Biochemist: The target is a bilaterian tRNA (guanine(46)-N(7))-methyltransferase, possibly just one domain: MVQETGSISLPQKRYYRQRAHSNPIADHCFDYPAHPDDVDWQEMYPNITSDQCVEFADIGCGYGGFLVTLGEMFADRFAIGLEIRVKVSDYVMDRIKALRTLHPGKYNNIACLRTNAMKYLPNYFRKAQLDKMFFSLP

The starting nanobody, numbered sequentially rather than by an antibody scheme, is: QLQLVESGGGLVQAGGSMRLSCAASRNISDYAVGWHRQAPGKQRELVAKIDREKTTYADSVKGRFTISRDNTKNTVYLQMNSLKVEDTAVYYCAALDFLDPDFYWGQGTQVTVSS

Modelled complex:
């Protein structure tokens, strides 16, 4: 499938880094950064500054209803939805893009990342970085 | 399950005042609570939030609206002063328990500001 251009392609480049001797099952569907400093957070969050960081994570965010409400209520905090299913995470990414377009200056504090949170949280977030983790039931 | 019931809405003339109440079915002192509003055909927006002692307000209501809570009554209030026609909306309270994360919503109360 041809890679889409624009903001979608930049996070993908950084997230497709593979470890040289990784277990194939552990890496078969996911690239991940070696550590949080390798993530281009500004690609995901317009206007994030170097003294800000993601503090809320919605683990298994589904189609993003909780994440969107969280971002509305906590506009001064950065939140991320983590979702392993590709079509579901793509929907959330498109939903956030649409919300930002329809409401300029809003929803820049939420983003979605497709990853296996059970395996790769430490690759994205430092110890004690997340103020709250939310585990959404299916 | 936590239940939230809004009350206090109605018709008011521009320049008037109104207080909304959000009564919770149990203690919500540790919850983040927000008042939101939705005018017809518009996106829901956060109006005011209280999280412990920290309050925040939408720019459109700063200086006119005040959020407060009375934990002995499990109730969060929105005092609305100097009301404008553009404040007309259904007002909802929402609460988040950080320990059992879900958003709990009330059914809403209509506020109508006439000129």
């Amino acid at each position: 499938m041809v890679q889409e251009t624009g903001s979608i392609s930049l996070p993908q480049k950084r997230y497709y880094r593979q470890r040289a001797h990784s277990n194939p099952i552990a890496d078969h569907c996911f690239d991940y950064p070696a550590h949080p400093d390798d993530v281009d957070w500004q690609e995901m969050y317009p206007n994030i500054t170097s003294d800000q960081c993601v503090e809320f994570a919605d683990i298994g965010c589904g189609y993003g209803g909780f994440l969107v409400t969280l971002g509305e209520m906590f506009a001064d905090r950065f939140a991320i939805g983590l979702e392993i299913r590709v079509k579901v995470s793509d929907y959330v990414m498109d939903r956030i893009k649409a919300l930002r377009t329809l409401h300029p200056g809003k929803y820049n504090n939420i983003a979605c990342l497709r990853t296996n949170a059970m395996k790769y949280l430490p690759n994205y977030f430092r110890k004690a970085q997340l103020d709250k983790m939310f585990f959404s039931l299916p | 399950q936590l239940q939230l019931v809004e009350s206090g809405g109605g018709l008011v003339q521009a320049g008037g005042s109104m207080r909304l109440s959000c009564a919770a079915s149990r203690n919500i002192s540790d919850y983040a609570v927000g008042w939101h509003r939705q005018a017809p055909g518009k996106q829901r927006e956060l109006v005011a939030k209280i999280d412990r002692e920290k309050t925040t307000y939408a720019d459109s209501v700063k200086g006119r609206f005040t959020i407060s809570r009375d934990n002995t009554k499990n109730t969060v209030y929105l005092q609305m002063n100097s009301l404008k026609v553009e404040d007309t909306a259904v007002y909802y309270c929402a609460a988040l328990d950080f320990l059992d994360p879900d958003f709990y919503w009330g059914q809403g109360t209509q506020v109508t500001v006439s000129s």

Structural biologist: All structures here are predicted, and the binding outcomes are computed from them rather than measured.

Biochemist: What does V33M in the binder's CDR1 do?

Structural biologist: It is predicted to impair binding, so the starting design remains our reference, the best so far. Valine and methionine both only graze target M73. The longer side chain gains nothing, though the contacts don't explain the loss.

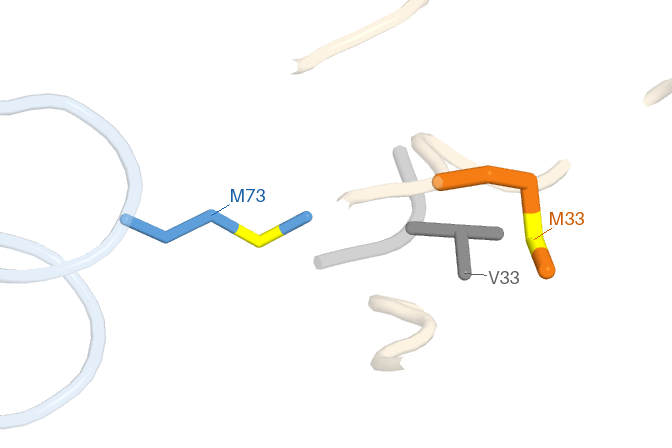
V33M near target M73, with the old side chain gray, the new one orange and the target blue. Each close-up shows one of several predicted models, with close polar atoms joined by dashes; a bond that most other predictions lack is treated as absent in the text.

Biochemist: What about L96W with F98Q, in CDR3?

Structural biologist: That pair is computed to be strongly unfavorable. In the reference, binder L96 rests against target F66 and F74, and binder F98 against target F74, K132 and F134. The variant cannot be placed reliably. Tryptophan may crowd the site, or polar glutamine may suit it poorly.

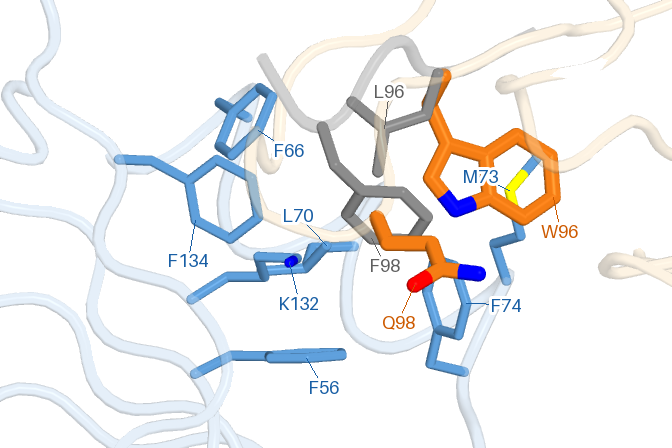
L96W and F98Q laid onto the reference pose, with target F56, F66, L70, M73, F74, K132 and F134.

Biochemist: And F103D, in the same loop?

Structural biologist: The variant is expected to be a far weaker binder. The phenylalanine nestles among target F66, T69, L70 and M73, whereas aspartate yields no trustworthy complex. Burying a charge in that mostly hydrophobic patch is probably costly.

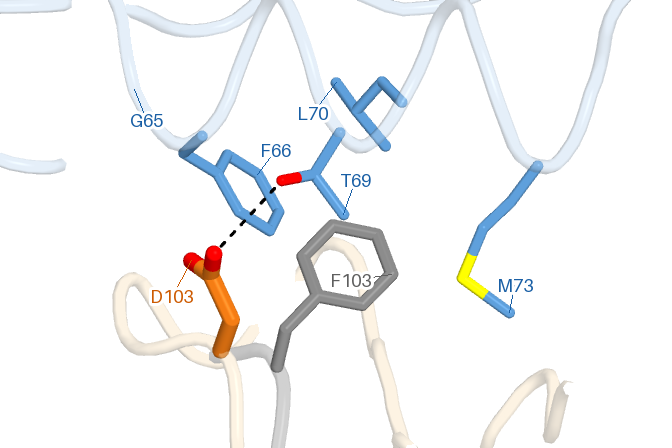
F103D with target G65, F66, T69, L70 and M73.

Biochemist: How does K49L in CDR2 fare?

Structural biologist: It is predicted to be highly deleterious. The lysine lies along target M73 and F74 and hydrogen-bonds to the M73 backbone. Leucine's side chain cannot make that bond, which may be why its binding arrangement is uncertain.

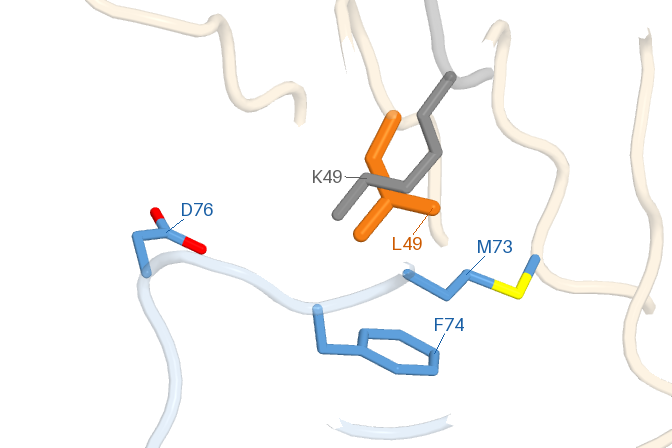
K49L beside target M73, F74 and D76.

Biochemist: What happens with R52G, also in CDR2?

Structural biologist: The mutation is predicted to be neutral and is not kept. Neither arginine nor glycine touches the target consistently in this pose, so there seems little to lose.

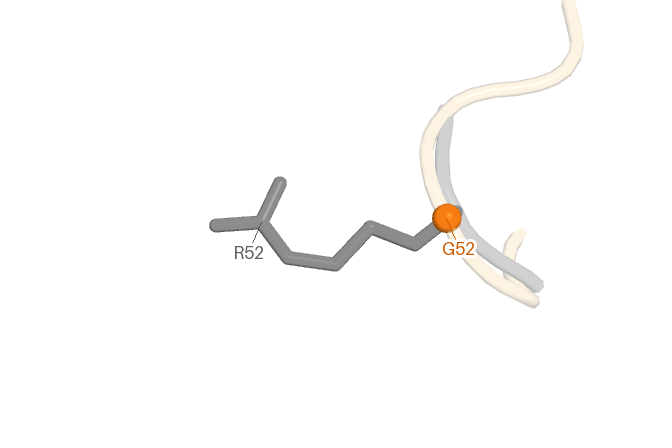
R52G, with no target residue near enough to draw.

Biochemist: Suppose G34W in CDR1 comes with K54G in CDR2?

Structural biologist: By the model, that variant is much less likely to bind. Binder G34 just brushes target M73, binder K54 has no stable partner, and the variant has no dependable pose. Tryptophan could be too bulky, or glycine could loosen CDR2, but the two effects can't be separated.

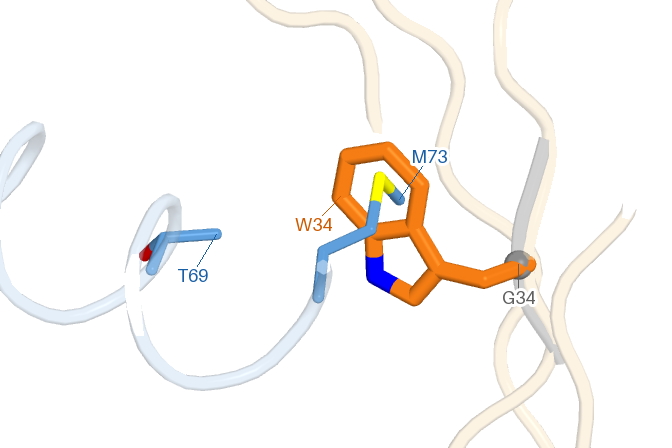
G34W laid onto the reference pose, near target T69 and M73.

Biochemist: What about L96I and F103L in CDR3?

Structural biologist: Together they are predicted to impair binding severely. The original residues cover target F66, T69, L70, M73 and F74 between them, and their replacements leave the binder's placement unresolved. Both are still hydrophobic, which suggests that shape or size matters at one position or both.

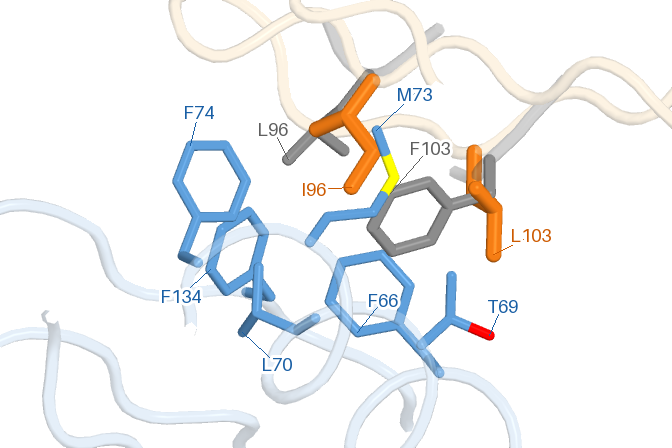
L96I and F103L with target F66, T69, L70, M73, F74 and F134.

Biochemist: And the charge reversal D102K in CDR3?

Structural biologist: It is computed to be favorable, and this variant becomes the reference. Lysine, like aspartate, only skims target F66, so direct contacts don't account for the gain. A longer-range electrostatic effect is one possibility.

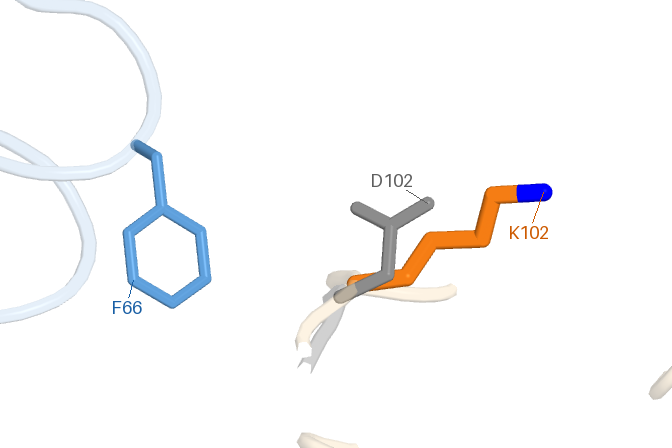
D102K near target F66.

Biochemist: With K102 in place, what do Y31A and G34F in CDR1 do?

Structural biologist: They are predicted to improve binding, and both enter the reference. Binder position 31 has no lasting contact either way, but F34 presses against target M73 and F74, where glycine hardly reached M73.

The pose also shifts. Binder framework residue H36 meets target M73, while binder L46 and K49 stop packing there and binder Q43 loses its packing against target H103. Binder R52 gains a salt bridge to target D131, although binder D51 now sits near that same negative charge. The added aromatic packing is a plausible cause, but this variant doesn't isolate it.

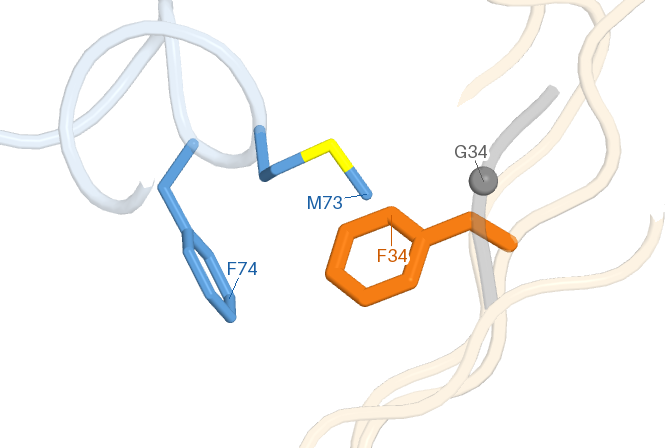
G34F with target M73 and F74.

Biochemist: What if F34G is combined with D100H in CDR3?

Structural biologist: A much weaker binder is expected. Glycine gives up the packing against target M73 and F74, while binder position 100 has no steady partner before or after. Binder L46 and K49 return to target M73, and binder Q43 hydrogen-bonds to target H103. However, binder H36 leaves target M73, and binder D51 and R52 leave target D131. This resembles the earlier arrangement, suggesting that F34 supports the shifted one.

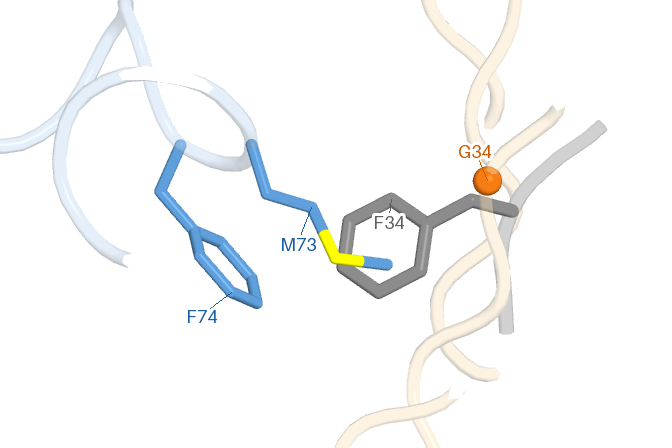
F34G beside target M73 and F74.

Biochemist: How about P101G in CDR3?

Structural biologist: That is predicted to be deleterious. Proline sits against target F134, whereas glycine makes only glancing contact with target F66 and F134. Removing the ring probably costs some packing and may make the loop floppier.

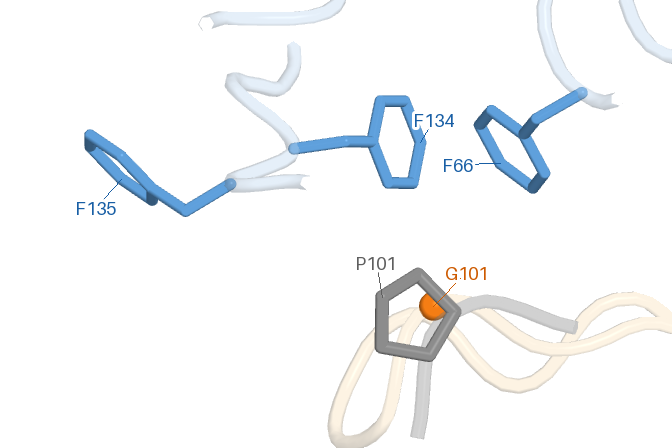
P101G with target F66, F134 and F135.

Biochemist: And F34G together with K102E?

Structural biologist: The combination is computed to be very unfavorable. Binder position 34 again loses its packing, and two salt bridges disappear: binder K49 to target D76, and binder R52 to target D131. Glutamate, like lysine, merely grazes target F66. Its negative charge might add to the loss, but its share is unknown.

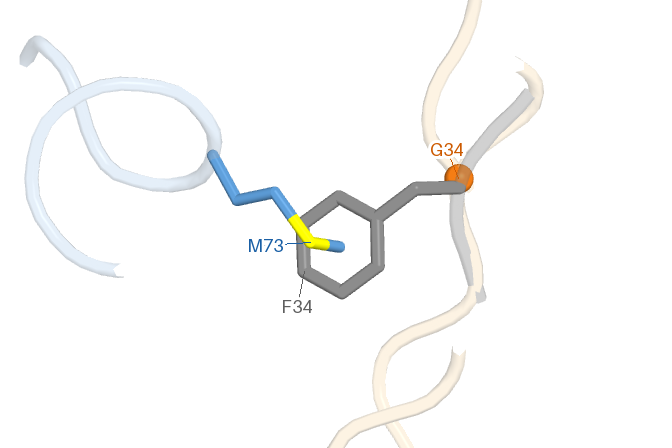
F34G near target M73, with the reference binder laid onto the variant's pose.

Biochemist: What comes of I28L in CDR1 with P101G?

Structural biologist: This variant is less likely to bind, by the model. Neither residue at binder position 28 engages the target steadily, and glycine again loosens the contact with target F134. Since P101G alone is also computed to be unfavorable, it could explain the result.

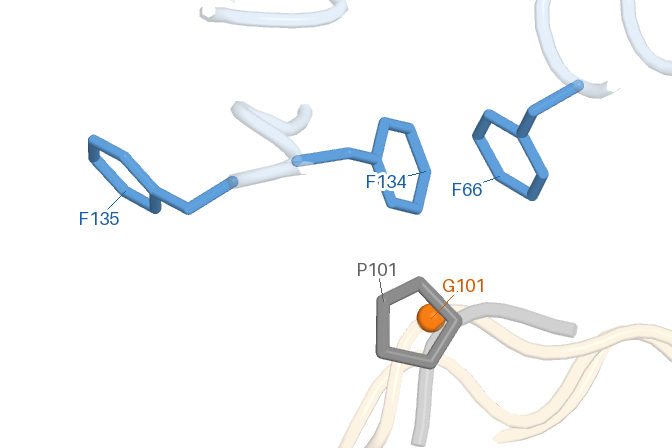
P101G near target F66, F134 and F135.

Biochemist: What does K102W do?

Structural biologist: It is predicted to impair binding, so lysine stays. Despite its size, tryptophan makes no more than lysine's marginal contact with target F66. The contacts offer no explanation, but lysine's advantage over both aspartate and tryptophan hints at a preference for positive charge.

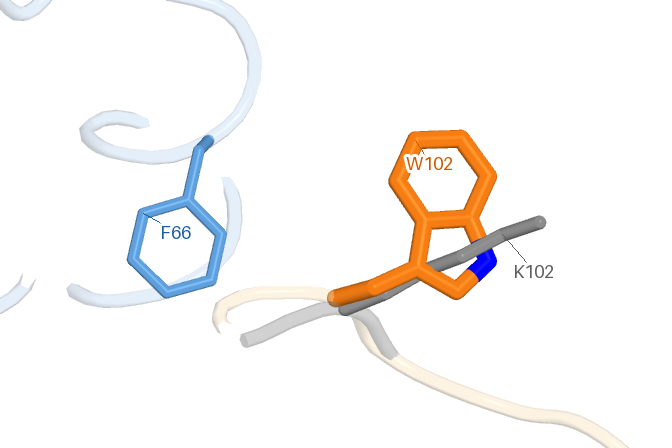
K102W beside target F66.

Biochemist: And F34L?

Structural biologist: The change is predicted to be about neutral, and the reference keeps phenylalanine. Leucine still leans on target M73 but not F74, and binder F98 loses its packing against target K132 and F134. Those losses carry no clear penalty, so a hydrophobic side chain that reaches target M73 may be enough here.

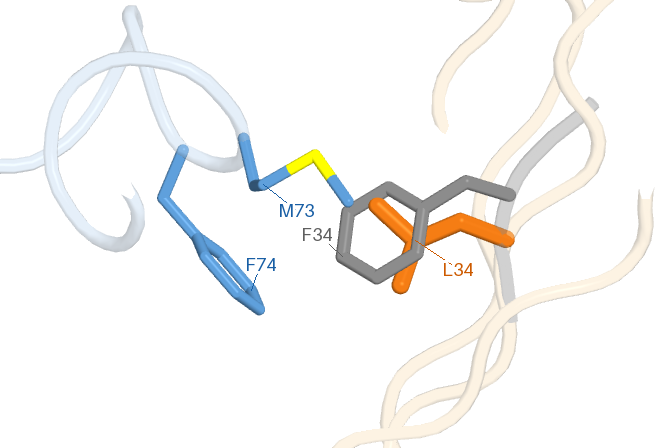
F34L with target M73 and F74.

Biochemist: What about D51V and R52H in CDR2?

Structural biologist: They are predicted to be strongly deleterious. In the reference, binder D51 pairs with target K132 and binder R52 with target D131, though each also lies near a like charge. Valine only brushes target F74, histidine finds no regular partner, and binder K49 comes away from target F74. The salt bridges seem to outweigh the repulsions. The neutral R52G result belongs to the earlier pose, where that arginine has no partner.

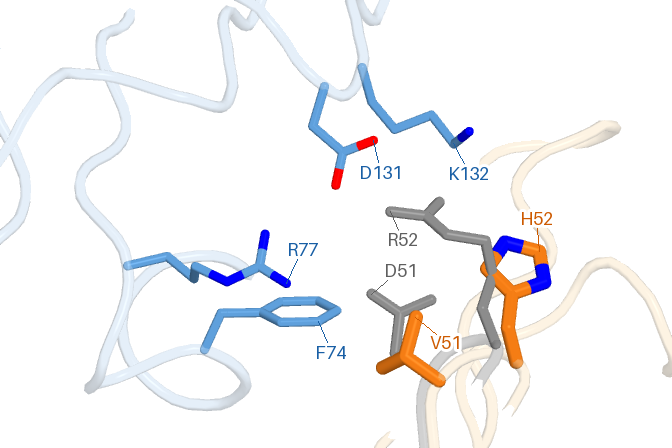
D51V and R52H with target F74, R77, D131 and K132.

Biochemist: How do R52Y and F98L fare together?

Structural biologist: The model makes this variant far less likely to bind, and gives it no reliable placement. Tyrosine cannot replace the arginine's salt bridge to target D131, and leucine offers less surface than phenylalanine to target K132 and F134. Either mutation, or both, could be responsible.

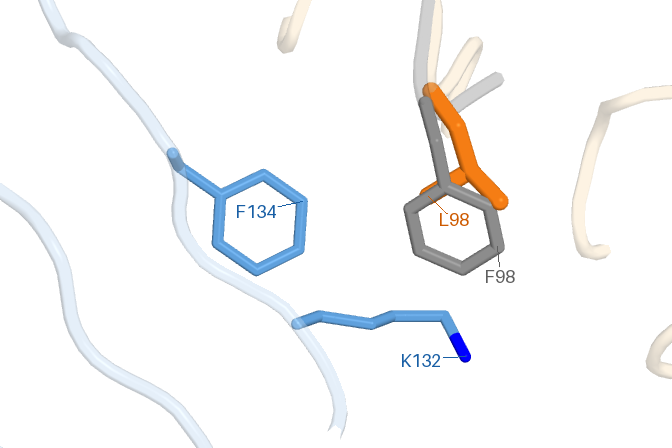
F98L beside target K132 and F134.

Biochemist: And D100H on its own?

Structural biologist: It is predicted to be neutral, leaving the reference unchanged. Neither side chain holds a contact with the target. That points to F34G as the main cause of the large predicted loss when the two are combined.

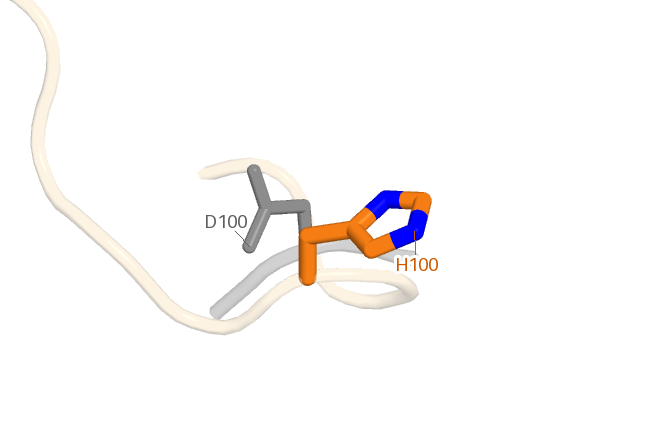
D100H, with no target residue close enough to show.

Biochemist: Which design is best overall?

Structural biologist: The one carrying Y31A, G34F and D102K. It is expected to be a far stronger binder than the start, although confidence in its predicted interface is only moderate. Its sequence is: QLQLVESGGGLVQAGGSMRLSCAASRNISDAAVFWHRQAPGKQRELVAKIDREKTTYADSVKGRFTISRDNTKNTVYLQMNSLKVEDTAVYYCAALDFLDPKFYWGQGTQVTVSS

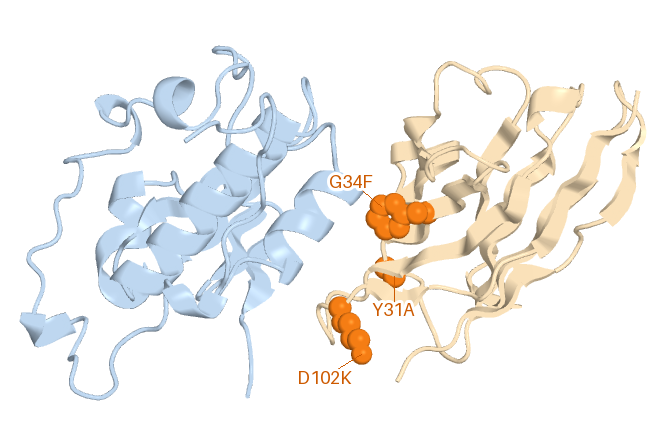
The final complex, with the target pale blue, the binder pale orange and the side chains changed by Y31A, G34F and D102K as orange spheres.

Biochemist: So what does this target want from a binder?

Structural biologist: The predictions favor well-fitted hydrophobic cover over target F66, L70, M73, F74 and F134. The binder's CDR3 supplies it through aliphatic L96, aromatic F98 and F103, and rigid P101. Phenylalanine or leucine suits binder position 34, and in the final design binder H36 and W105 also meet target M73, while binder A32 meets target F74.

Around that patch, they favor complementary charges: binder K49 with target D76, binder D51 with target K132, and binder R52 with target D131. Lysine is also preferred at binder position 102, for reasons the contacts don't reveal.

On the binder, they disfavor aspartate at 103, leucine at 49, methionine at 33, and glycine at 34 or 101. Paired mutations also caution against reshaping the CDR3 hydrophobic residues, even conservatively, or stripping the charges from 51 and 52.